# Antibody design against a DUF2513 domain-containing protein from Chloroflexota

Target: MKGPLDHPEARLLLAGLARGGRLRDARDLEGVKRVTFELDGEARAVSPEAVAALVAAGLIDSNKKFPSATYWLTEAGKRAAAARALPRQGPLNTD

Starting antibody Fv, numbered sequentially along each chain: VH: QVQLKQSGPGLVQPSQSLSITCTVSGFSLTRFDVHWVRQSPGKGLEWLGVIFENGSTDYNTPFTSRLSINKDNSKSQVFFKMNSLQSNDTAIYYCARPLSFLPLALGYWGQGTLVTVSA VL: DILLTQSPVILSVSPGERVSFSCRASQSISDSLHWYQQRTNGSPRLLIKYATQSVDGIPSRFSGSGSGTDFTLSINSVESEDIADYYCQQSYSYPYTFGAGTKLELK

The two are predicted to dock like this:
């Protein structure tokens, strides 16, 4: 699995959370986890894979509530959202 | 209203550099990424890279050694530079922006810049 | 890189007919698949986002379906203005990739 910065949705979630966006999950009537991100009055379903990548990297955490949880940036997540993106795996981009 | 306007067409000699300016209006470069895509007869639509709102970049692997994307937020301009052009770099080059913050679909496109690399 | 395979290469239909465009991904991309129209001499125009979602200003005759690896764009009643090339594009992972396109022409 690629790191979170190689996942477009995960990178945008980091940036959006740093701007005051809200990320939460809930389960629908069939028990399927749905993850929603809201920023500036717009809401969007986002992939659970992007959220899982951010959690695994220690960049976000949750209140772990059921049936819905809210996520926020960790201290590492705040730093990652502020930092320049790392180059993808591959040849050097010399300065 | 969102607009992306590109500098005009270019004729480039082999091994020379290409520079395109994408001037944006109706939004701030501090809040939206700008992507670059080209379209050629040989390879169709090809994603070249992105400059993120915070100024960081990600380039498609074949272009990492010769592509540089920069911007000036205060001038609302994104600068695309590609070095060492060859004939197969002949294409229409586009700048594009996502439809909104989170939908990653590219909803706004520049008019395109035809770049011809002479044989 | 994620390969998107579009079929057929060319669709020839009469006005008023229903037409469908296929896009198949080399791995699951969830719903991170977008459809574009490109008319002669035009820039790409976003038609459908995230496999199934409508885009403001796009006629309701355009619809999308699918998830995972198999995706379909449909026009339920083709009009002459729909003559164009149609492309799928994935945003699941960098680098973004596009299909090779399907040309729509009228008989």
């Amino acid at each position: 699995m690629k790191g979170p910065l190689d996942h477009p949705e995960a990178r945008l979630l980091l940036a959006g959370l740093a701007r005051g966006g809200r990320l939460r999950d809930a389960r629908d009537l069939e028990g399927v986890k749905r993850v929603t991100f809201e920023l500036d009055g717009e809401a969007r379903a986002v992939s659970p894979e992007a959220v899982a990548a951010l959690v695994a990297a220690g960049l976000i955490d949750s209140n772990k509530k059921f049936p819905s949880a809210t996520y926020w940036l960790t201290e590492a997540g705040k730093r990652a959202a502020a930092a320049r993106a790392l180059p993808r795996q591959g040849p050097l981009n010399t300065d | 209203q969102v607009q992306l306007k590109q500098s005009g067409p270019g004729l480039v000699q082999p091994s020379q550099s290409l520079s395109i300016t994408c001037t944006v209006s109706g939004f701030s470069l501090t809040r939206f990424d700008v992507h670059w895509v080209r379209q050629s007869p040989g390879k169709g639509l090809e994603w070249l890279g992105v400059i993120f709102e915070n100024g960081s970049t990600d380039y498609n692997t074949p272009f990492t050694s010769r592509l540089s994307i920069n911007k000036d937020n205060s001038k609302s301009q994104v600068f695309f530079k590609m070095n060492s052009l060859q004939s197969n770099d002949t294409a229409i080059y586009y700048c594009a922006r996502p439809l909104s913050f989170l939908p990653l679909a590219l909803g706004y496109w520049g008019q395109g810049t035809l770049v011809t690399v002479s044989a | 890189d994620i390969l998107l395979t579009q079929s057929p290469v060319i669709l020839s239909v009469s006005p008023g007919e229903r037409v469908s465009f296929s896009c198949r991904a080399s791995q699951s991309i969830s719903d991170s698949l977008h459809w574009y129209q490109q008319r002669t001499n035009g820039s790409p125009r976003l038609l459908i986002k995230y496999a199934t979602q409508s885009v403001d200003g796009i006629p309701s005759r355009f619809s999308g379906s699918g998830s995972g690896t198999d995706f379909t764009l449909s026009i339920n009643s083709v009009e002459s203005e729909d003559i164009a090339d149609y492309y799928c594009q994935q945003s699941y992972s960098y680098p973004y990739t596009f299909g090779a396109g399907t040309k729509l022409e009228l008989k």

All structures and binding effects here are model predictions, and experiments might show otherwise.

## The CDR3 loops and heavy CDR2

Step 1. What does heavy S100A + L104A do?

Result: The predicted effect is strongly negative, and the starting design remains the incumbent. Heavy S100 hydrogen-bonds to target E42, while heavy L104 rests against target P8, E9 and L12. With alanine at both, the antibody finds no reliable placement. Either loss could be responsible.

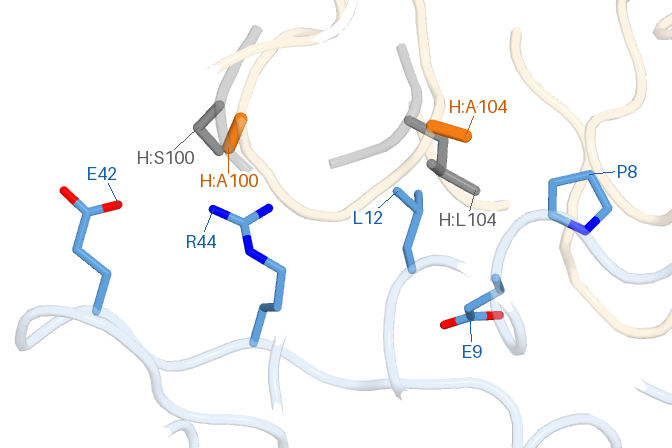
Heavy S100A + L104A with target P8, E9, L12, E42 and R44, showing old side chains in gray, new ones in orange and target residues in blue. These views use one predicted model apiece and draw its polar contacts as dashes; the text goes by what most predictions agree on, which may be fewer bonds.

Step 2. How does heavy N54D + light S93I fare?

Result: Predicted affinity decreases, so neither swap stays. Heavy 54, in CDR2, trades a hydrogen bond to the target A83 backbone for one to the A85 backbone and a salt bridge with R84. Light 93, in CDR3, goes from grazing target K2, D6 and P8 to packing against D6. These contacts do not explain the decline.

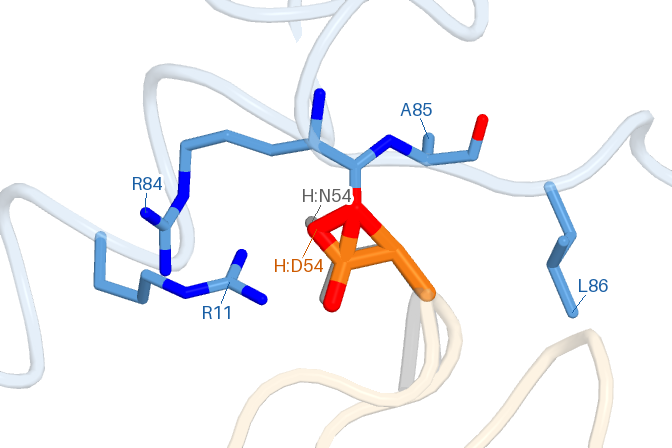
Heavy N54D near target R11, R84, A85 and L86, with the old binder laid onto the new pose.

Step 3. What happens with light Y92L?

Result: Computed binding goes down, and tyrosine is kept. It only brushes target H7, P8 and E49, and leucine still brushes H7 and P8. Elsewhere, heavy S100 loses its bond to target E42 and light Y94 its packing on target D6, suggesting that the tyrosine helps position other residues.

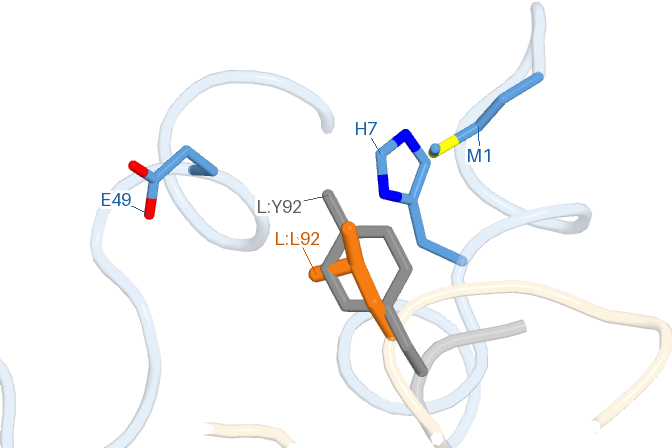
Light Y92L with target M1, H7 and E49.

Step 4. What about heavy S56G + light S93L?

Result: The modelled interface improves, and this design becomes the incumbent. Glycine gives up most of serine's contact with target R84, while leucine settles against target K2 and H7, which offer a carbon chain and a ring for nonpolar packing. That packing or glycine's backbone freedom could help, but the pair cannot be separated.

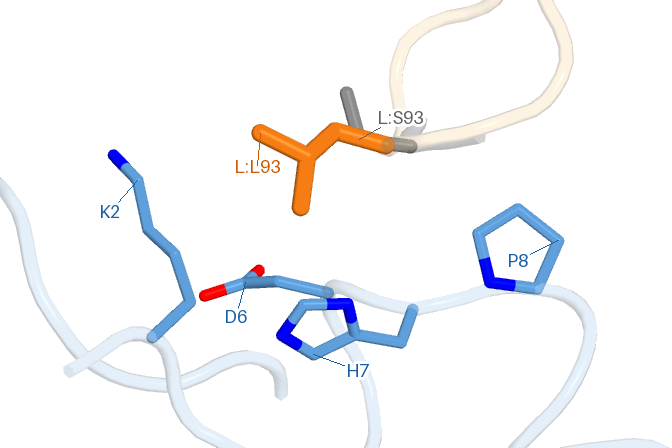
Light S93L with target K2, D6, H7 and P8.

Step 5. How does heavy N54E compare?

Result: Predicted affinity is about unchanged, and the incumbent stands. Asparagine, here hydrogen-bonded to target R11, gives way to a glutamate paired with target R84. Heavy E53 and D58 also gain salt bridges, to target R19 and R11 respectively. The cost of pulling these charges from water may offset their attraction.

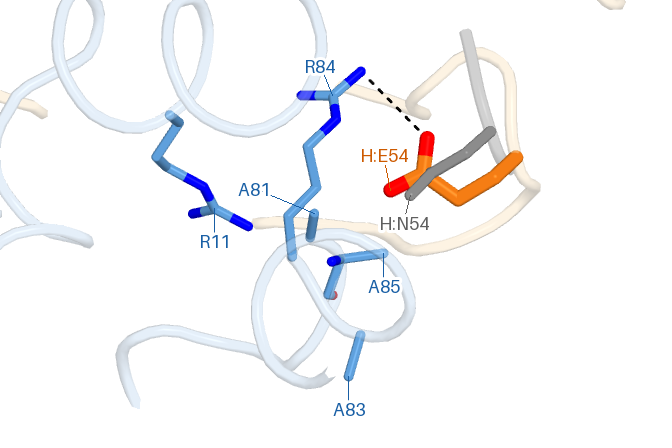
Heavy N54E with target R11, A81, A83, R84 and A85.

Step 6. What follows from heavy L102W + light P95Y?

Result: The variant is predicted to bind far more weakly and is dropped. Heavy L102 lies against target strand residues F37 and R44, and tryptophan extends that reach to E9, L12, L13 and V46. Light 95 makes no lasting target contact either way. The bulky ring may fit poorly, or losing proline may reshape light CDR3.

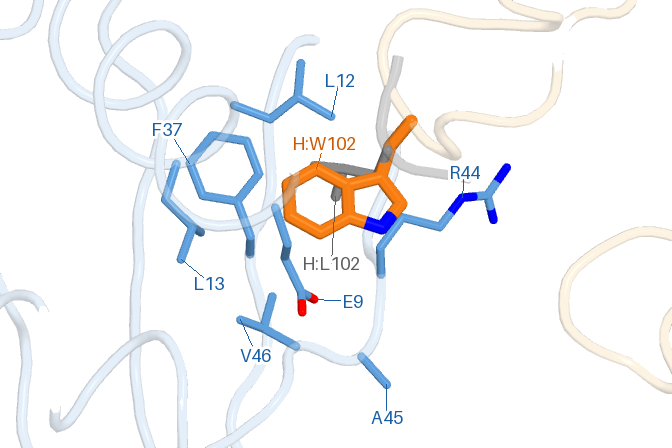
Heavy L102W with target E9, L12, L13, F37, R44 and V46.

## The target's tail and the helix bearing E9

Step 7. What does heavy T57R change?

Result: Computed binding holds roughly level, so threonine stays. It scarcely meets target R84, whereas arginine reaches L86 and forms a salt bridge with D95 at the target's C-terminus. A chain end may be too mobile and exposed to reward such pairing.

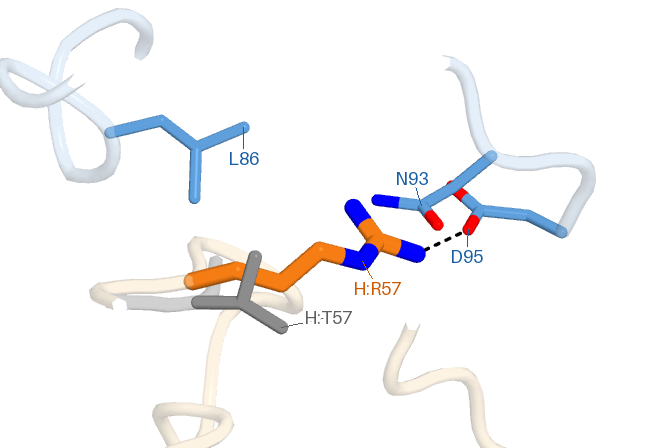
Heavy T57R with target L86, N93 and D95.

Step 8. How does light S32K fare?

Result: Predicted affinity increases, and the swap joins the incumbent. This CDR1 serine has no consistent partner, but lysine is long enough to form a salt bridge with target E9 and a hydrogen bond with S47. The pose shifts: heavy T57 gains a backbone bond with target R84, heavy F101 meets target F37, and heavy L102 meets target L12. Both the charge pairing and the new seating plausibly contribute.

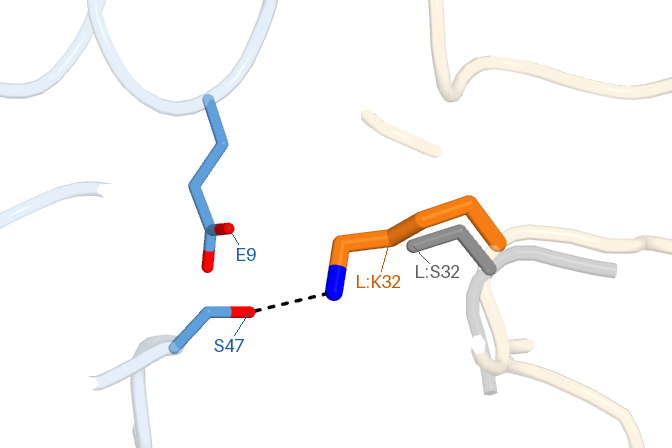
Light S32K with target E9 and S47.

## Around target P8

Step 9. What is the effect of light Y96L?

Result: The modelled interface deteriorates, and the incumbent is unchanged. This CDR3 tyrosine presses against target P8, which leucine hardly reaches, and heavy T57 loses its backbone bond with target R84. Aromatic faces pair well with proline rings, which probably favors tyrosine here.

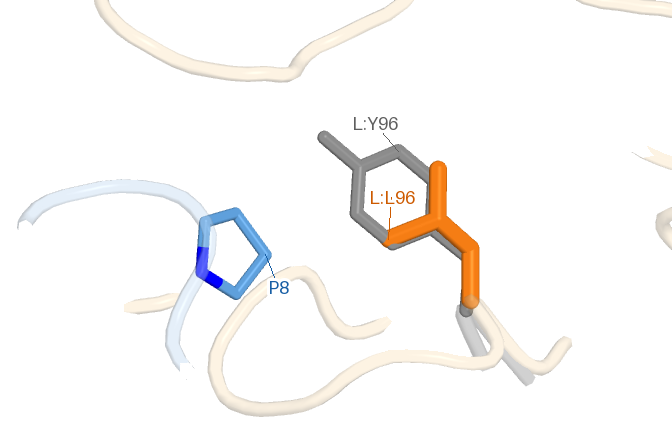
Light Y96L with target P8.

Step 10. What does light S91P + Y94S do?

Result: Computed binding goes down sharply, and both swaps are discarded. Light S91 only skims target P8, but light Y94 packs against target D6 and P8 and makes backbone-mediated hydrogen bonds with K2 and D6. The variant has no dependable pose. Losing the ring, constraining the loop with proline, or both could explain this.

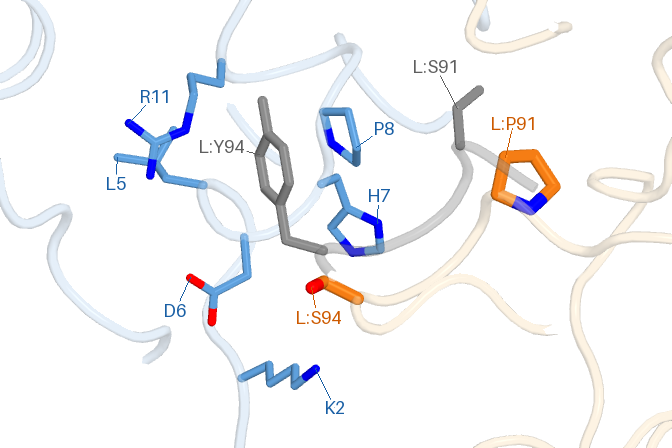
Light S91P + Y94S with target K2, D6, H7 and P8.

Step 11. How does heavy L104W compare?

Result: The predicted effect is negative, so leucine remains. In this incumbent it contacts target P8 and E9, and tryptophan adds L12. The wider contact brings no benefit, perhaps because a large, rigid ring sits awkwardly against this helix.

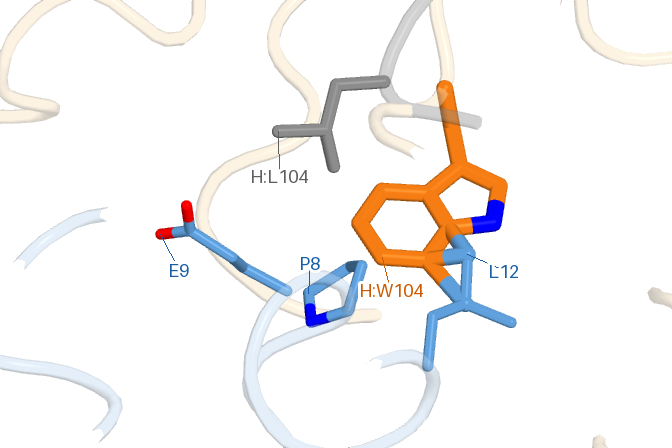
Heavy L104W with target P8, E9 and L12.

## Heavy CDR3 and the target strands

Step 12. What happens with heavy F101L?

Result: The design is predicted to bind more tightly and becomes the incumbent. Phenylalanine lies among target L12, G16, R19, F37 and L39, whereas leucine packs against E42 and bonds to it through the binder's backbone. Heavy S100 and L102 also gain hydrogen bonds to E42, and heavy L102 trades target L12 for L39. The smaller side chain seems to let the loop settle along the strand.

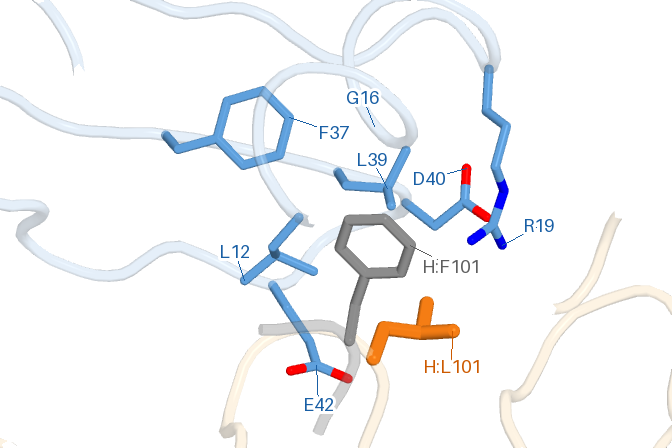
Heavy F101L with target L12, G16, R19, F37, L39 and E42.

Step 13. What about heavy L102F + light Y92H?

Result: Predicted affinity decreases, and neither swap is kept. Phenylalanine retains target F37 and R44 and adds L12, but loses L39, E42 and A43. The hydrogen bonds from heavy 100–102 to E42 all disappear. Histidine keeps light 92's backbone bond to target H7 but not its packing there. The broken E42 network is a plausible cause, though neither swap is isolated.

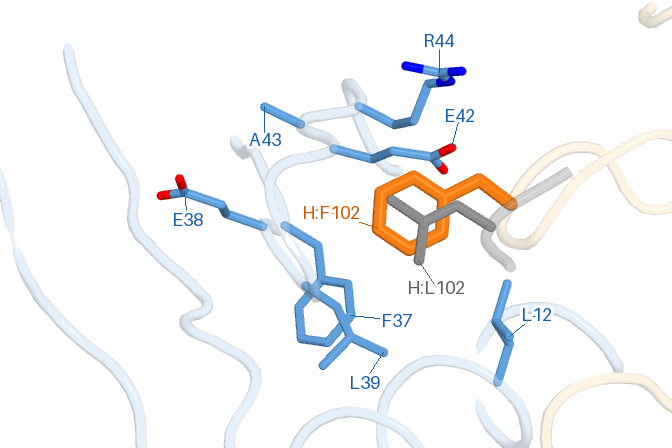
Heavy L102F with target L12, F37, L39, E42, A43 and R44.

## The heavy-chain contacts with R84 and E42

Step 14. What does heavy N54D do by itself?

Result: The modelled interface deteriorates greatly, so asparagine stays. It now hydrogen-bonds to the backbone of target A81 and A83, with a further backbone-mediated bond to R84. Aspartate instead packs against R84 and A85 and forms a salt bridge with R84. The pose moves, separating heavy R31, F52 and E53 from target R19, L86 and R11 respectively. Aspartate cannot donate side-chain hydrogen bonds, and it may be too short to reach R84 without the disruption that glutamate seems to avoid in step 5.

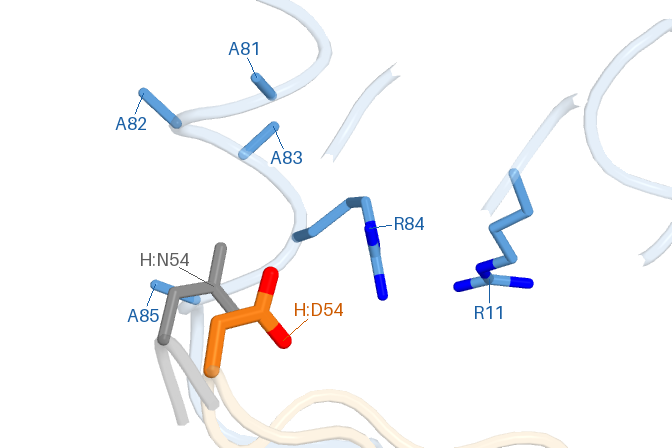
Heavy N54D with target R11, A81, A83, R84 and A85.

Step 15. How does heavy S100F + L104V fare?

Result: The predicted effect is strongly negative, and the incumbent stands. Phenylalanine exchanges serine's hydrogen bond to target E42 for packing on R44, and heavy L101 also lets go of E42. The shorter valine keeps target P8 and L12 but misses E9. New contacts elsewhere apparently fail to compensate, and either swap could be costly.

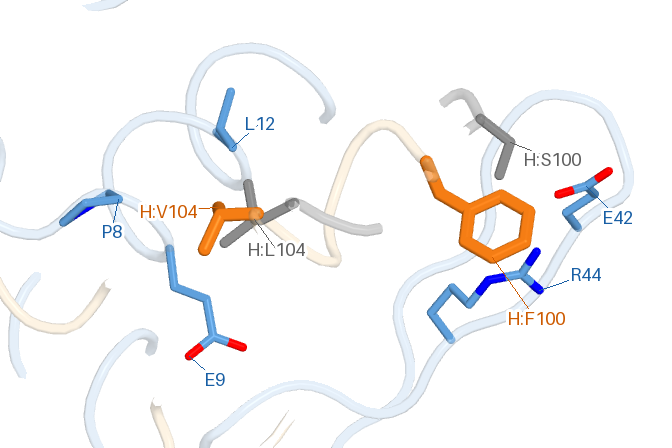
Heavy S100F + L104V with target P8, E9, L12, E42 and R44.

## What this target wants from a binder

The best design carries heavy S56G + F101L and light S32K + S93L. Its modelled interface is confident, and it is predicted to bind far more tightly than the start.

Final design: VH: QVQLKQSGPGLVQPSQSLSITCTVSGFSLTRFDVHWVRQSPGKGLEWLGVIFENGGTDYNTPFTSRLSINKDNSKSQVFFKMNSLQSNDTAIYYCARPLSLLPLALGYWGQGTLVTVSA VL: DILLTQSPVILSVSPGERVSFSCRASQSISDKLHWYQQRTNGSPRLLIKYATQSVDGIPSRFSGSGSGTDFTLSINSVESEDIADYYCQQSYLYPYTFGAGTKLELK

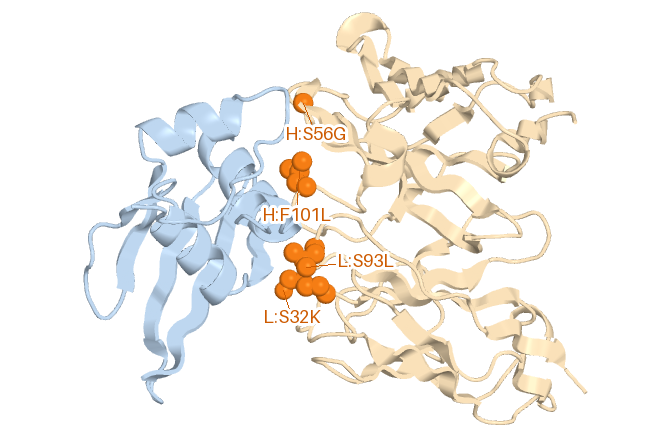
The final complex, with the target in pale blue, the binder in pale orange and side chains that differ from the start as orange spheres.

Along the target strands, the predictions favor a small hydrogen-bonding serine at heavy 100 and leucines at heavy 101 and 102. All three bond to target E42, while heavy L102 also covers F37, L39 and R44.

Near the target's N-terminus, they favor lysine at light 32 opposite E9, a medium-sized leucine at heavy 104, and tyrosines at light 92, 94 and 96 around D6, H7 and P8. Leucine at light 93 and glycine at heavy 56 are supported only together.

Toward the C-terminus, they favor asparagine at heavy 54 against the backbone of target A81 and A83. The final interface also retains salt bridges from heavy R31, E53 and D58 to target D40, R11 and R88 respectively, though no swap tests these positions.

The predictions argue against aspartate at heavy 54, aromatic bulk in heavy CDR3 and removing the light CDR3 tyrosines, with some of that evidence coming from paired swaps. Extra salt bridges to target R84 or D95 bring no computed gain.